The problem at this site is one of mixed chemistry. The target, an MbcA/ParS/Xre antitoxin family protein from Tahibacter, presents a mostly helical surface where hydrophobic side chains lie among histidines, arginines and glutamates. An antibody has to cover the greasy parts without leaving polar groups buried and unpaired.

Target sequence: MSAPPHQSNSAVLADLARQARTARGELQAAQEAFARRALTLYESLRIIDDSLVQLATHVLGNSVIASTWLCSRNHHLSQRTPLEVLMVGDREAVVNELMRLEHGVY

Starting antibody Fv: VH: EVQLVQSGAEVKKPGSSVKVSCKASGYDIEDLIIHWVRQAPGQSLEWIGYIFHPIDLTDYNQKFKNRATLTVDNPTNTAYMELSSLRSEDTAFYYCVNMRSGIAYWGQGTLVTVSS VL: DIQLTQSPSTLSASVGDRVTITCRASESITEGGTNFLTWFQQKPGKAPKLLMYAASKLQSGVPSRFSGSGSGTEFTLTISSLQPDDFATYYCQQSDNFPFSFGQGTKVEVK

A model of the two together, with the target as the first chain:
Amino acid sequence: MSAPPHQSNSAVLADLARQARTARGELQAAQEAFARRALTLYESLRIIDDSLVQLATHVLGNSVIASTWLCSRNHHLSQRTPLEVLMVGDREAVVNELMRLEHGVY
Amino acid sequence: EVQLVQSGAEVKKPGSSVKVSCKASGYDIEDLIIHWVRQAPGQSLEWIGYIFHPIDLTDYNQKFKNRATLTVDNPTNTAYMELSSLRSEDTAFYYCVNMRSGIAYWGQGTLVTVSS
Amino acid sequence: DIQLTQSPSTLSASVGDRVTITCRASESITEGGTNFLTWFQQKPGKAPKLLMYAASKLQSGVPSRFSGSGSGTEFTLTISSLQPDDFATYYCQQSDNFPFSFGQGTKVEVK
Repeated sequence: MSAPPHQSNSAVLADLARQARTARGELQAAQEAFARRALTLYESLRIIDDSLVQLATHVLGNSVIASTWLCSRNHHLSQRTPLEVLMVGDREAVVNELMRLEHGVY
Repeated sequence: EVQLVQSGAEVKKPGSSVKVSCKASGYDIEDLIIHWVRQAPGQSLEWIGYIFHPIDLTDYNQKFKNRATLTVDNPTNTAYMELSSLRSEDTAFYYCVNMRSGIAYWGQGTLVTVSS
Repeated sequence: DIQLTQSPSTLSASVGDRVTITCRASESITEGGTNFLTWFQQKPGKAPKLLMYAASKLQSGVPSRFSGSGSGTEFTLTISSLQPDDFATYYCQQSDNFPFSFGQGTKVEVK
């Protein structure tokens, strides 16, 4: 395959840069939507299990971080989210992970 | 305790970029929530953003969103803050800090001076 | 965004004085009964040091002459009997929502 002309190569790189900017924008929008939904779920969980919500907020610093953590896959939970673990009844596993994070500083 | 050791002072020209490193010792950096904060000489503190790498969570102060990039390199246990399109107003001490409820372990700070 | 305003900006005091610094938030930073306000102490050439968190909880190793109070939008840091080591700049910081923000600082200096 012959190399594309210089002008054609420049046009291809410009288009790739535009696609990358679009992809970053889409990722940001998805992350924002995810954060909003996580907070809504977190407030619902507060009604059901206020003590767990208080612990997670304390350990992680605020409700924005804590709600996102609750809804994110976790290596120590076999790539399940803490919310999924709670739904199958294993609250102790979620509490243990929060306690591990709290004690992760000497 | 966790210690955060930052890279040395930098002198940069306007329009260039800087990348400040923050090496953690005592704990795995993936167990930390690393915030970046700056302080212009004689001024108050200003929050740049944070990274919690294990869940790929980052967020930025809108002021820096198009110029700042926070990353982590697990093999070296090091967090990085890159700030592009530097201006004289970016002259400041830059800090990494492991910050949570009741916890704030600060790096020693990195002076970045932007001048022509 | 949540703005924090400290008063006074500068405070001249003598050893033994009772010192009170205030921090006002532009909106409530109390959520679920928790105050997301932290106080830092900073001396020249050094990184800030955590003094108090959750408005009123004293950090380990910080002298008991430091106390904090308040909720909602109004918070105070009190030093009951100022010591030579306490001449420094004090910052309040909120972590209730992003972006995190700091007060402009209160410099406590020798009278």

All structures and effects on binding here are a model's predictions, plausible guesses rather than measurements. Residues are numbered sequentially along each chain, not by an antibody scheme.

The first variant put methionine in place of heavy-chain Pro54 in CDR-H2 and isoleucine in place of light-chain Phe98 in CDR-L3, and was predicted to improve binding. Proline had no stable partner, whereas the longer, flexible methionine reached target Leu101. The isoleucine gave up phenylalanine's contacts with target Val64 and Ile65. Meanwhile, heavy-chain Glu30 gained a hydrogen bond to target His75, and heavy-chain Asp31 and Ile33 settled against target Leu101 and Ile65, respectively. The heavy-chain gains may have outweighed the light-chain loss, though neither mutation can be credited alone. Both were carried forward.

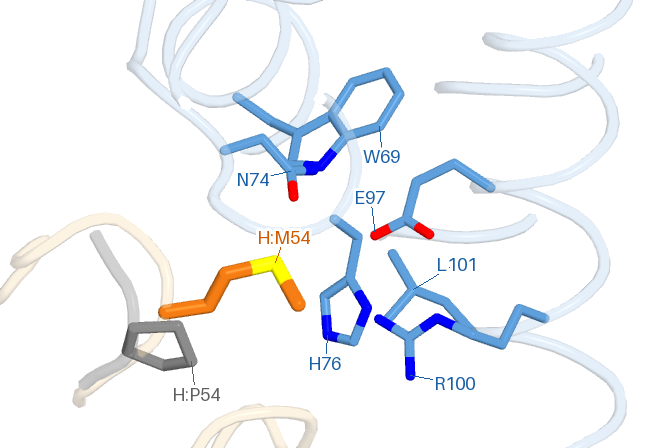
Methionine in place of heavy-chain Pro54, with the old side chain gray, the new one orange, and target residues including Trp69, Arg100 and Leu101 blue. Each close-up shows one of several predicted models, with close polar atoms joined by dashes; the text counts only contacts that most of the models share.

With serine in place of heavy-chain Asp31 in CDR-H1 and lysine in place of heavy-chain Tyr50 in CDR-H2, the modelled interface deteriorated sharply. The aspartate had formed a salt bridge with target Arg100 and touched Leu101, while the tyrosine had rested on target Ile65. The variant could not be placed reliably, but losing an ion pair while putting a charge beside a hydrophobic residue was plausibly costly.

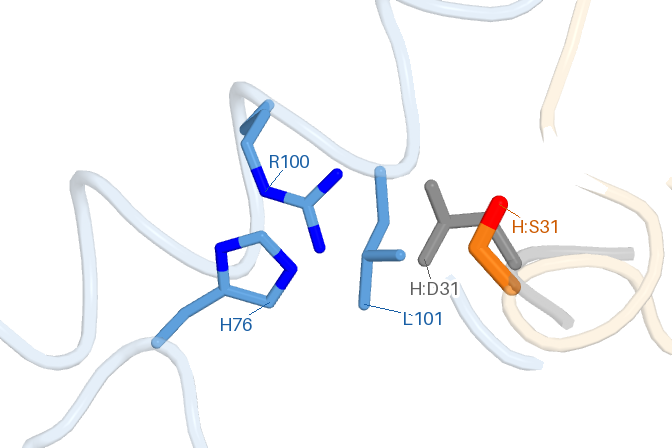
Serine in place of heavy-chain Asp31, overlaid on the earlier pose beside target His76, Arg100 and Leu101.

Leucine in place of heavy-chain Ile55 in CDR-H2 came out far behind in the prediction. Isoleucine had fitted against target Thr68, Trp69 and Ser72, and leucine kept only Trp69. Heavy-chain Phe52 also lost target Trp69, and heavy-chain Leu57 lost target Ile65. Since the two side chains are isomers, shape was the likely cause: moving the branch one carbon outward seemed to unsettle the neighboring packing.

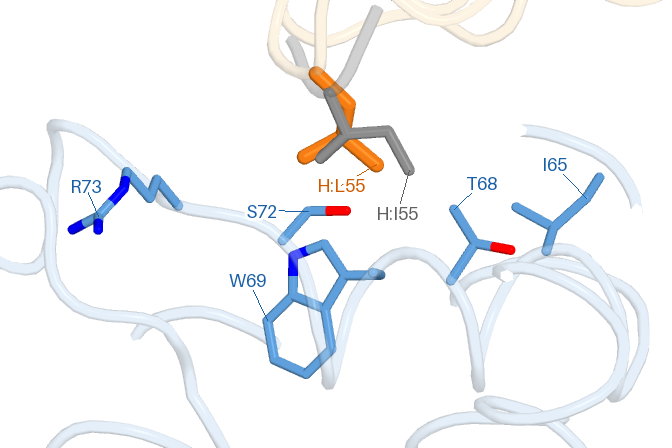
Leucine in place of heavy-chain Ile55, near target Thr68, Trp69 and Ser72.

Threonine in place of heavy-chain Asp59, also in CDR-H2, was computed to be strongly unfavorable. The aspartate had no persistent target contact and the variant had no dependable pose, so the contacts did not explain the result.

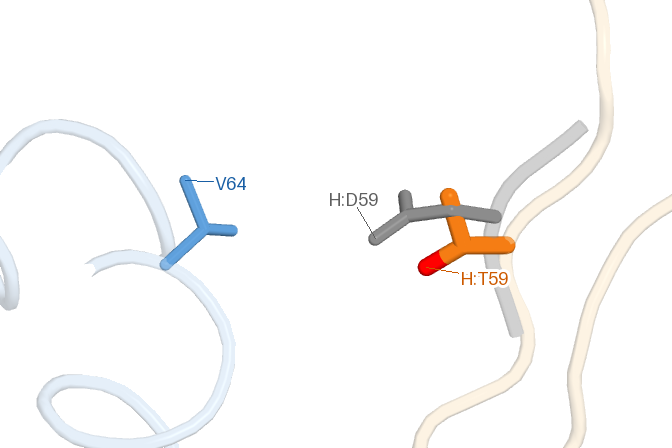
Threonine in place of heavy-chain Asp59, near target Val64.

Asparagine in place of heavy-chain Asp31, together with lysine in place of heavy-chain Arg100 in CDR-H3, was predicted to impair binding greatly. The neutral asparagine lost the salt bridge and only grazed target His76, Arg100 and Leu101. The heavy-chain arginine had hydrogen-bonded to the target backbone at Val59 and Leu101, but lysine, lacking the broad guanidinium group, held only Leu101. Light-chain Phe36 and Ser95 also let go of target Asn62. Either mutation could have driven the loss.

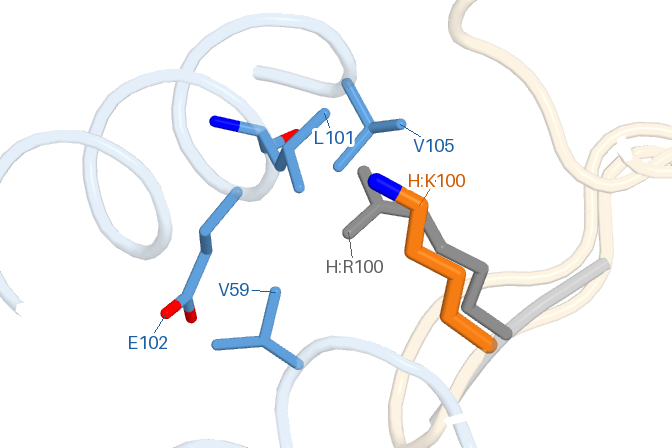
Lysine in place of heavy-chain Arg100, with target Val59, Leu101, Glu102 and Val105.

Tyrosine in place of heavy-chain Phe52 in CDR-H2 came out behind the best design so far in the prediction. Both rings lay against target Leu60, Ile65 and Trp69, so no lost contact accounted for it. Presumably the added hydroxyl was costly to desolvate in such nonpolar surroundings.

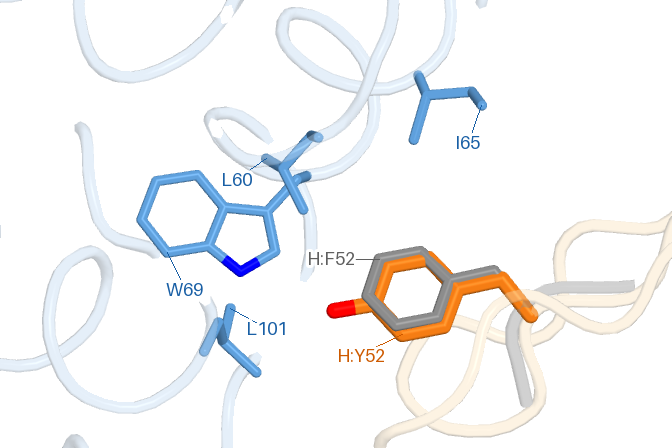
Tyrosine in place of heavy-chain Phe52, among target Leu60, Ile65, Trp69 and Leu101.

When tyrosine went in place of heavy-chain Ile33 in CDR-H1, the modelled interface deteriorated severely. Isoleucine had nestled against target Leu60 and Ile65. No trustworthy arrangement emerged for the variant, perhaps because the large ring could not fit where a compact side chain had.

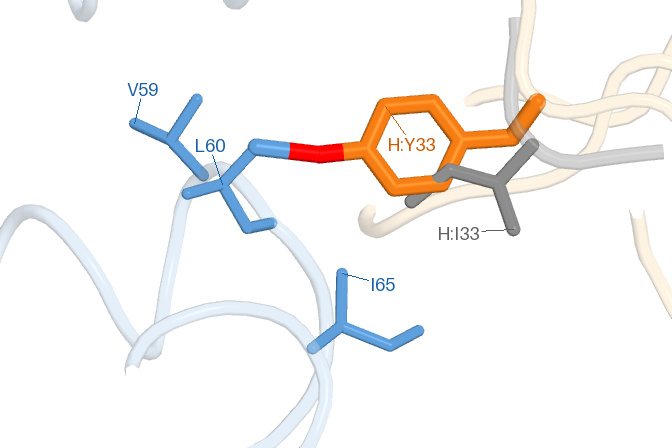
Tyrosine in place of heavy-chain Ile33, beside target Val59, Leu60 and Ile65.

Glycine in place of heavy-chain Met54 was computed to be unfavorable. This position lost its packing with target Leu101 and merely brushed Arg73. Heavy-chain Arg100 gained a hydrogen bond to the backbone of target Glu102, but light-chain Phe36 lost target Asn62. The result suggested that methionine's hydrophobic reach was useful, although glycine may also have loosened the loop.

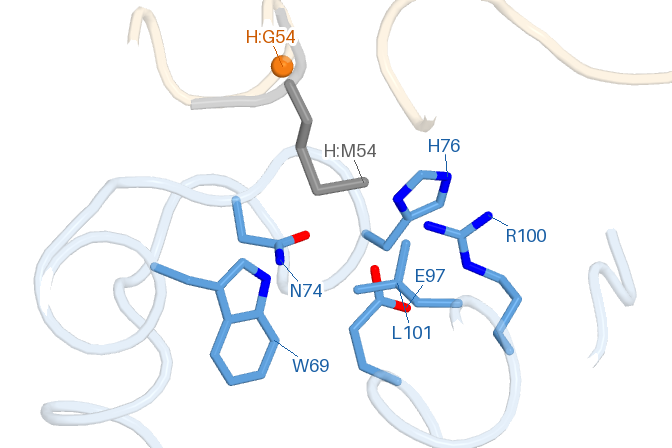
Glycine in place of heavy-chain Met54, with target residues including Trp69, Asn74 and Leu101.

Combining tyrosine in place of heavy-chain Phe52 with glycine in place of heavy-chain Met54 left the variant far behind in the prediction. The tyrosine kept target Leu60 and Trp69 but now lost Ile65, and the glycine traded target Leu101 for glancing contact with Arg73 and His75. The setback exceeded that of either mutation alone, as though two defects in one loop had compounded.

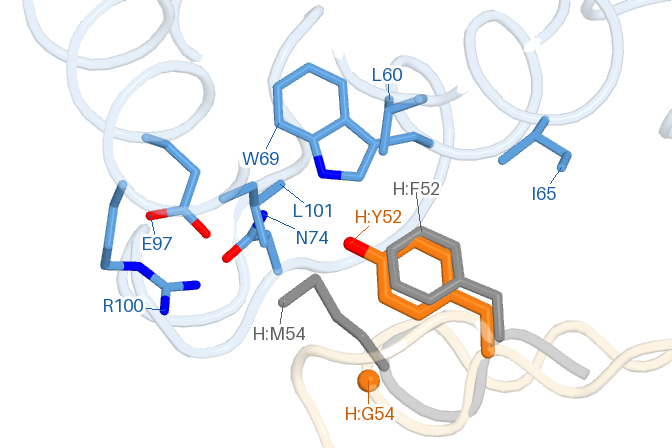
Tyrosine in place of heavy-chain Phe52 and glycine in place of heavy-chain Met54, near target Leu60, Ile65, Trp69 and Leu101.

Tryptophan in place of heavy-chain Met54, with glutamine in place of light-chain Phe36 in CDR-L1, was predicted to impair binding severely. Methionine had covered target Leu101, and phenylalanine had leaned on target Thr57 and Asn62. The new pose was too uncertain to interpret. Crowding by the rigid indole, loss of the light-chain ring, or both could have been responsible.

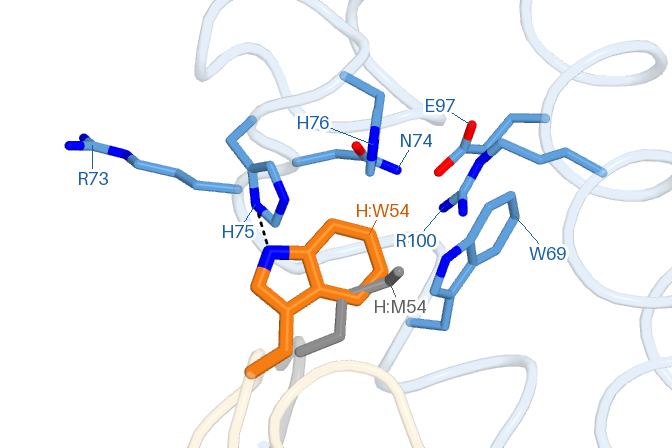
Tryptophan in place of heavy-chain Met54, near target Trp69, Arg73, His75 and Arg100.

Alanine in place of heavy-chain Gly26 in CDR-H1 plus serine in place of heavy-chain Phe52 was computed to be highly unfavorable. The glycine had only skimmed target Val105 and Tyr106, whereas the phenylalanine had spanned Leu60, Ile65 and Trp69. Exchanging that ring for a small polar group seemed the likelier cause, but the mutations were not separated and the variant found no reliable placement.

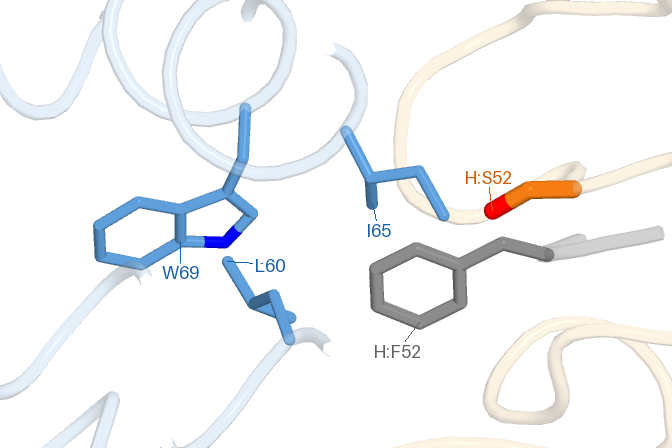
Serine in place of heavy-chain Phe52, with target Leu60, Ile65 and Trp69.

With asparagine in place of heavy-chain Tyr50 and lysine in place of light-chain Gly32 in CDR-L1, the modelled interface deteriorated. The shorter asparagine scarcely reached target Ile65, the tyrosine's packing partner. Lysine lay against target Arg46, which glycine had hardly touched, but that added contact brought two positive side chains together and may have been a liability.

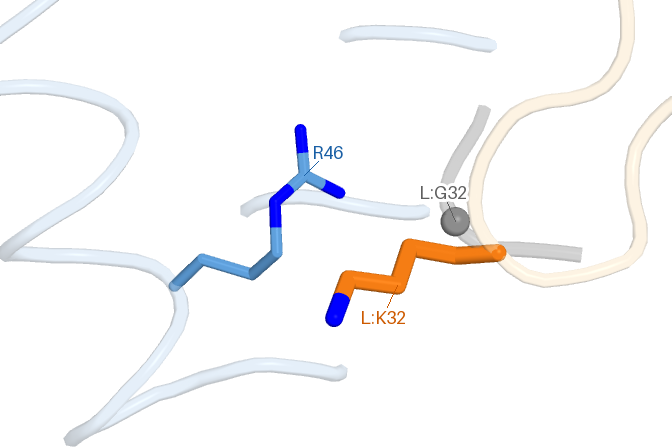
Lysine in place of light-chain Gly32, beside target Arg46.

Leucine in place of light-chain Asp96 in CDR-L3 came out ahead in the prediction. Both residues made only marginal contact with target Asn62, so the contacts offered no clear explanation. One possibility was that removing a carboxylate at the edge of the interface reduced the cost of shedding water. The leucine joined the best design so far.

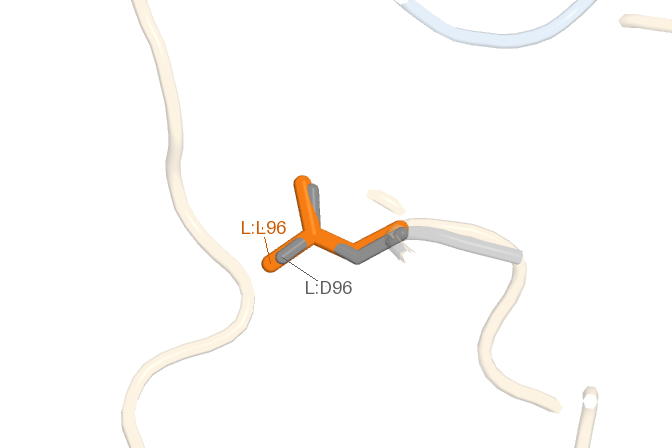
Leucine in place of light-chain Asp96, with no target residue close enough to draw.

Serine in place of heavy-chain Asp31, this time alone, was predicted to impair binding. Serine hydrogen-bonded to target Arg100 but gave up the salt bridge and the contact with target Leu101. New packing between heavy-chain Arg100 and target Glu102 did not compensate. As the asparagine variant had hinted, a neutral polar group appeared to be a poor substitute for the charge.

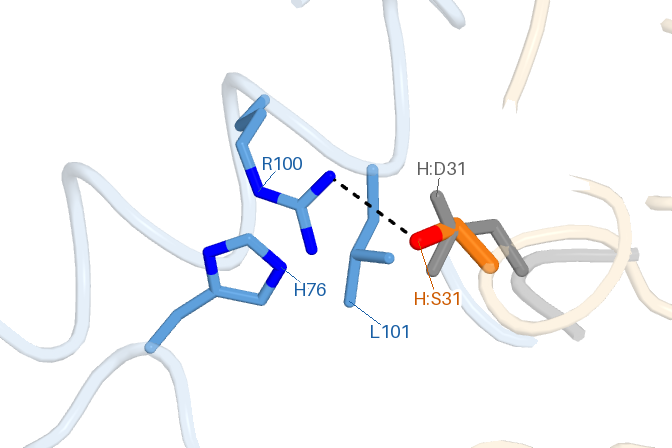
Serine in place of heavy-chain Asp31, near target His76, Arg100 and Leu101.

With glutamine in place of heavy-chain Met99 in CDR-H3 and glycine in place of light-chain Ile98, the modelled interface improved. Neither position consistently touched the target before or after, so direct contacts did not explain the gain. A change in loop shape or in how the two chains fitted together was conceivable. Both mutations were kept, their separate contributions unknown.

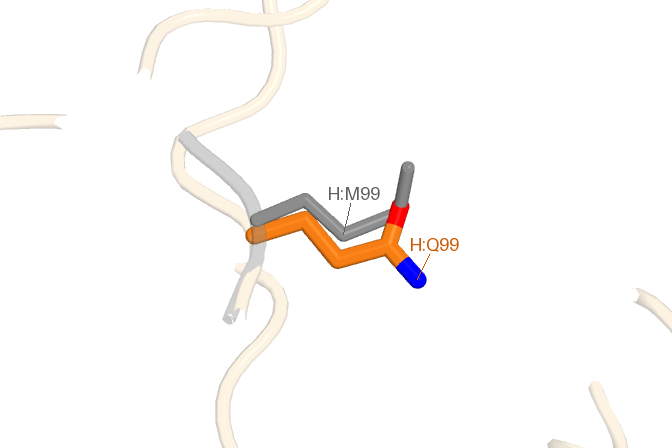
Glutamine in place of heavy-chain Met99, with no target residue near enough to show.

Phenylalanine in place of heavy-chain Leu57 in CDR-H2 was computed to be unfavorable. Leucine had bridged target Ile65 and Thr68. The ring kept Thr68 but left Ile65 for Gln31 and Ala35. Heavy-chain Lys65 also picked up target Gln28, and heavy-chain Arg100 bonded to the backbone of target Val59. Apparently these additions were worth less than leucine's fit against Ile65.

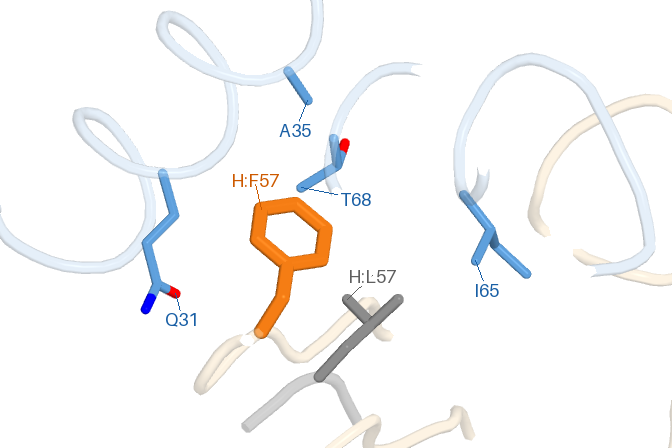
Phenylalanine in place of heavy-chain Leu57, among target Gln31, Ala35, Ile65 and Thr68.

Phenylalanine in place of heavy-chain Tyr50, with glycine in place of heavy-chain Ser101 in CDR-H3, left predicted binding about the same. The ring still met target Ile65, suggesting that the hydroxyl was dispensable. Glycine exchanged serine's packing against target His58 for a hydrogen bond between the two backbones. Neither mutation was adopted.

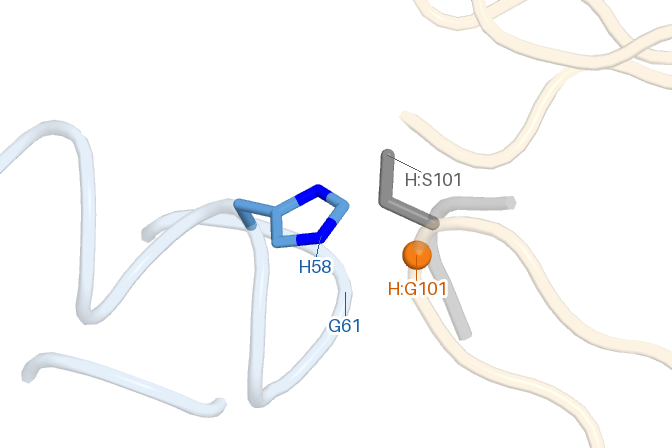
Glycine in place of heavy-chain Ser101, beside target His58 and Gly61.

Methionine in place of heavy-chain Tyr50 came out roughly level in the prediction and was not kept. It made only faint contact with target Ile65, which implied that tyrosine's closer packing there was not essential.

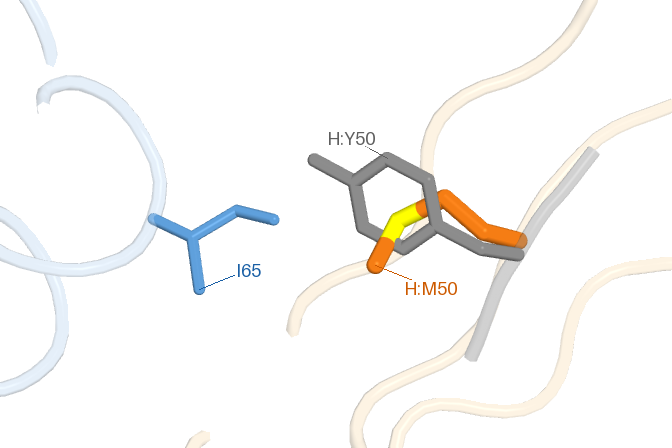
Methionine in place of heavy-chain Tyr50, next to target Ile65.

The best design overall carried methionine in place of heavy-chain Pro54, glutamine in place of heavy-chain Met99, leucine in place of light-chain Asp96 and glycine in place of the original light-chain Phe98. It came out far ahead of the start in the prediction, with a confidently modelled interface.

Its sequence: VH: EVQLVQSGAEVKKPGSSVKVSCKASGYDIEDLIIHWVRQAPGQSLEWIGYIFHMIDLTDYNQKFKNRATLTVDNPTNTAYMELSSLRSEDTAFYYCVNQRSGIAYWGQGTLVTVSS VL: DIQLTQSPSTLSASVGDRVTITCRASESITEGGTNFLTWFQQKPGKAPKLLMYAASKLQSGVPSRFSGSGSGTEFTLTISSLQPDDFATYYCQQSLNGPFSFGQGTKVEVK

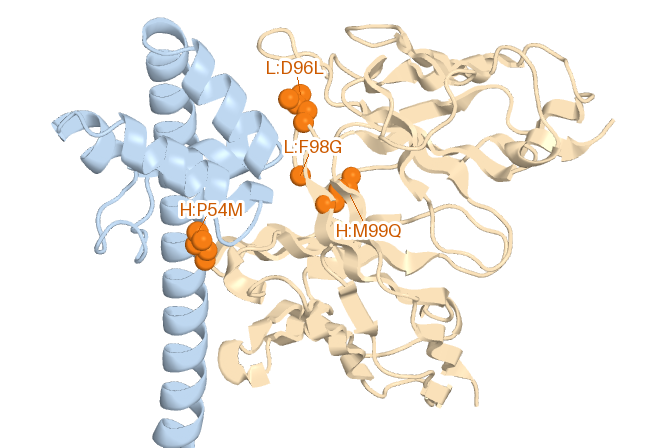
The whole final complex, with the target pale blue, the binder pale orange and side chains that differ from the start as orange spheres.

The predictions favored closely fitted nonpolar side chains over target Leu60, Ile65, Thr68, Trp69 and Leu101. Heavy-chain Ile33, Phe52, Met54, Ile55 and Leu57 supplied them, and shape seemed to matter as much as hydrophobicity. The heavy-chain changes to avoid were rings at 33 or 57, a hydroxyl at 52, glycine at 54 and shifted branching at 55. Heavy-chain position 50 was more forgiving, accepting phenylalanine or methionine, while lysine and asparagine appeared there only in losing pairs.

Around that core, the predictions preferred an acidic heavy-chain Asp31 facing target Arg100. The favored design also kept heavy-chain Arg100 bonded to the target backbone, light-chain Phe36 against target Thr57 and Asn62, and light-chain Gly32 rather than lysine near target Arg46, though these three were changed only in pairs. Where direct contact was slight or absent, the predictions favored retaining heavy-chain Asp59, using leucine rather than aspartate at light-chain 96, and combining heavy-chain Gln99 with light-chain Gly98.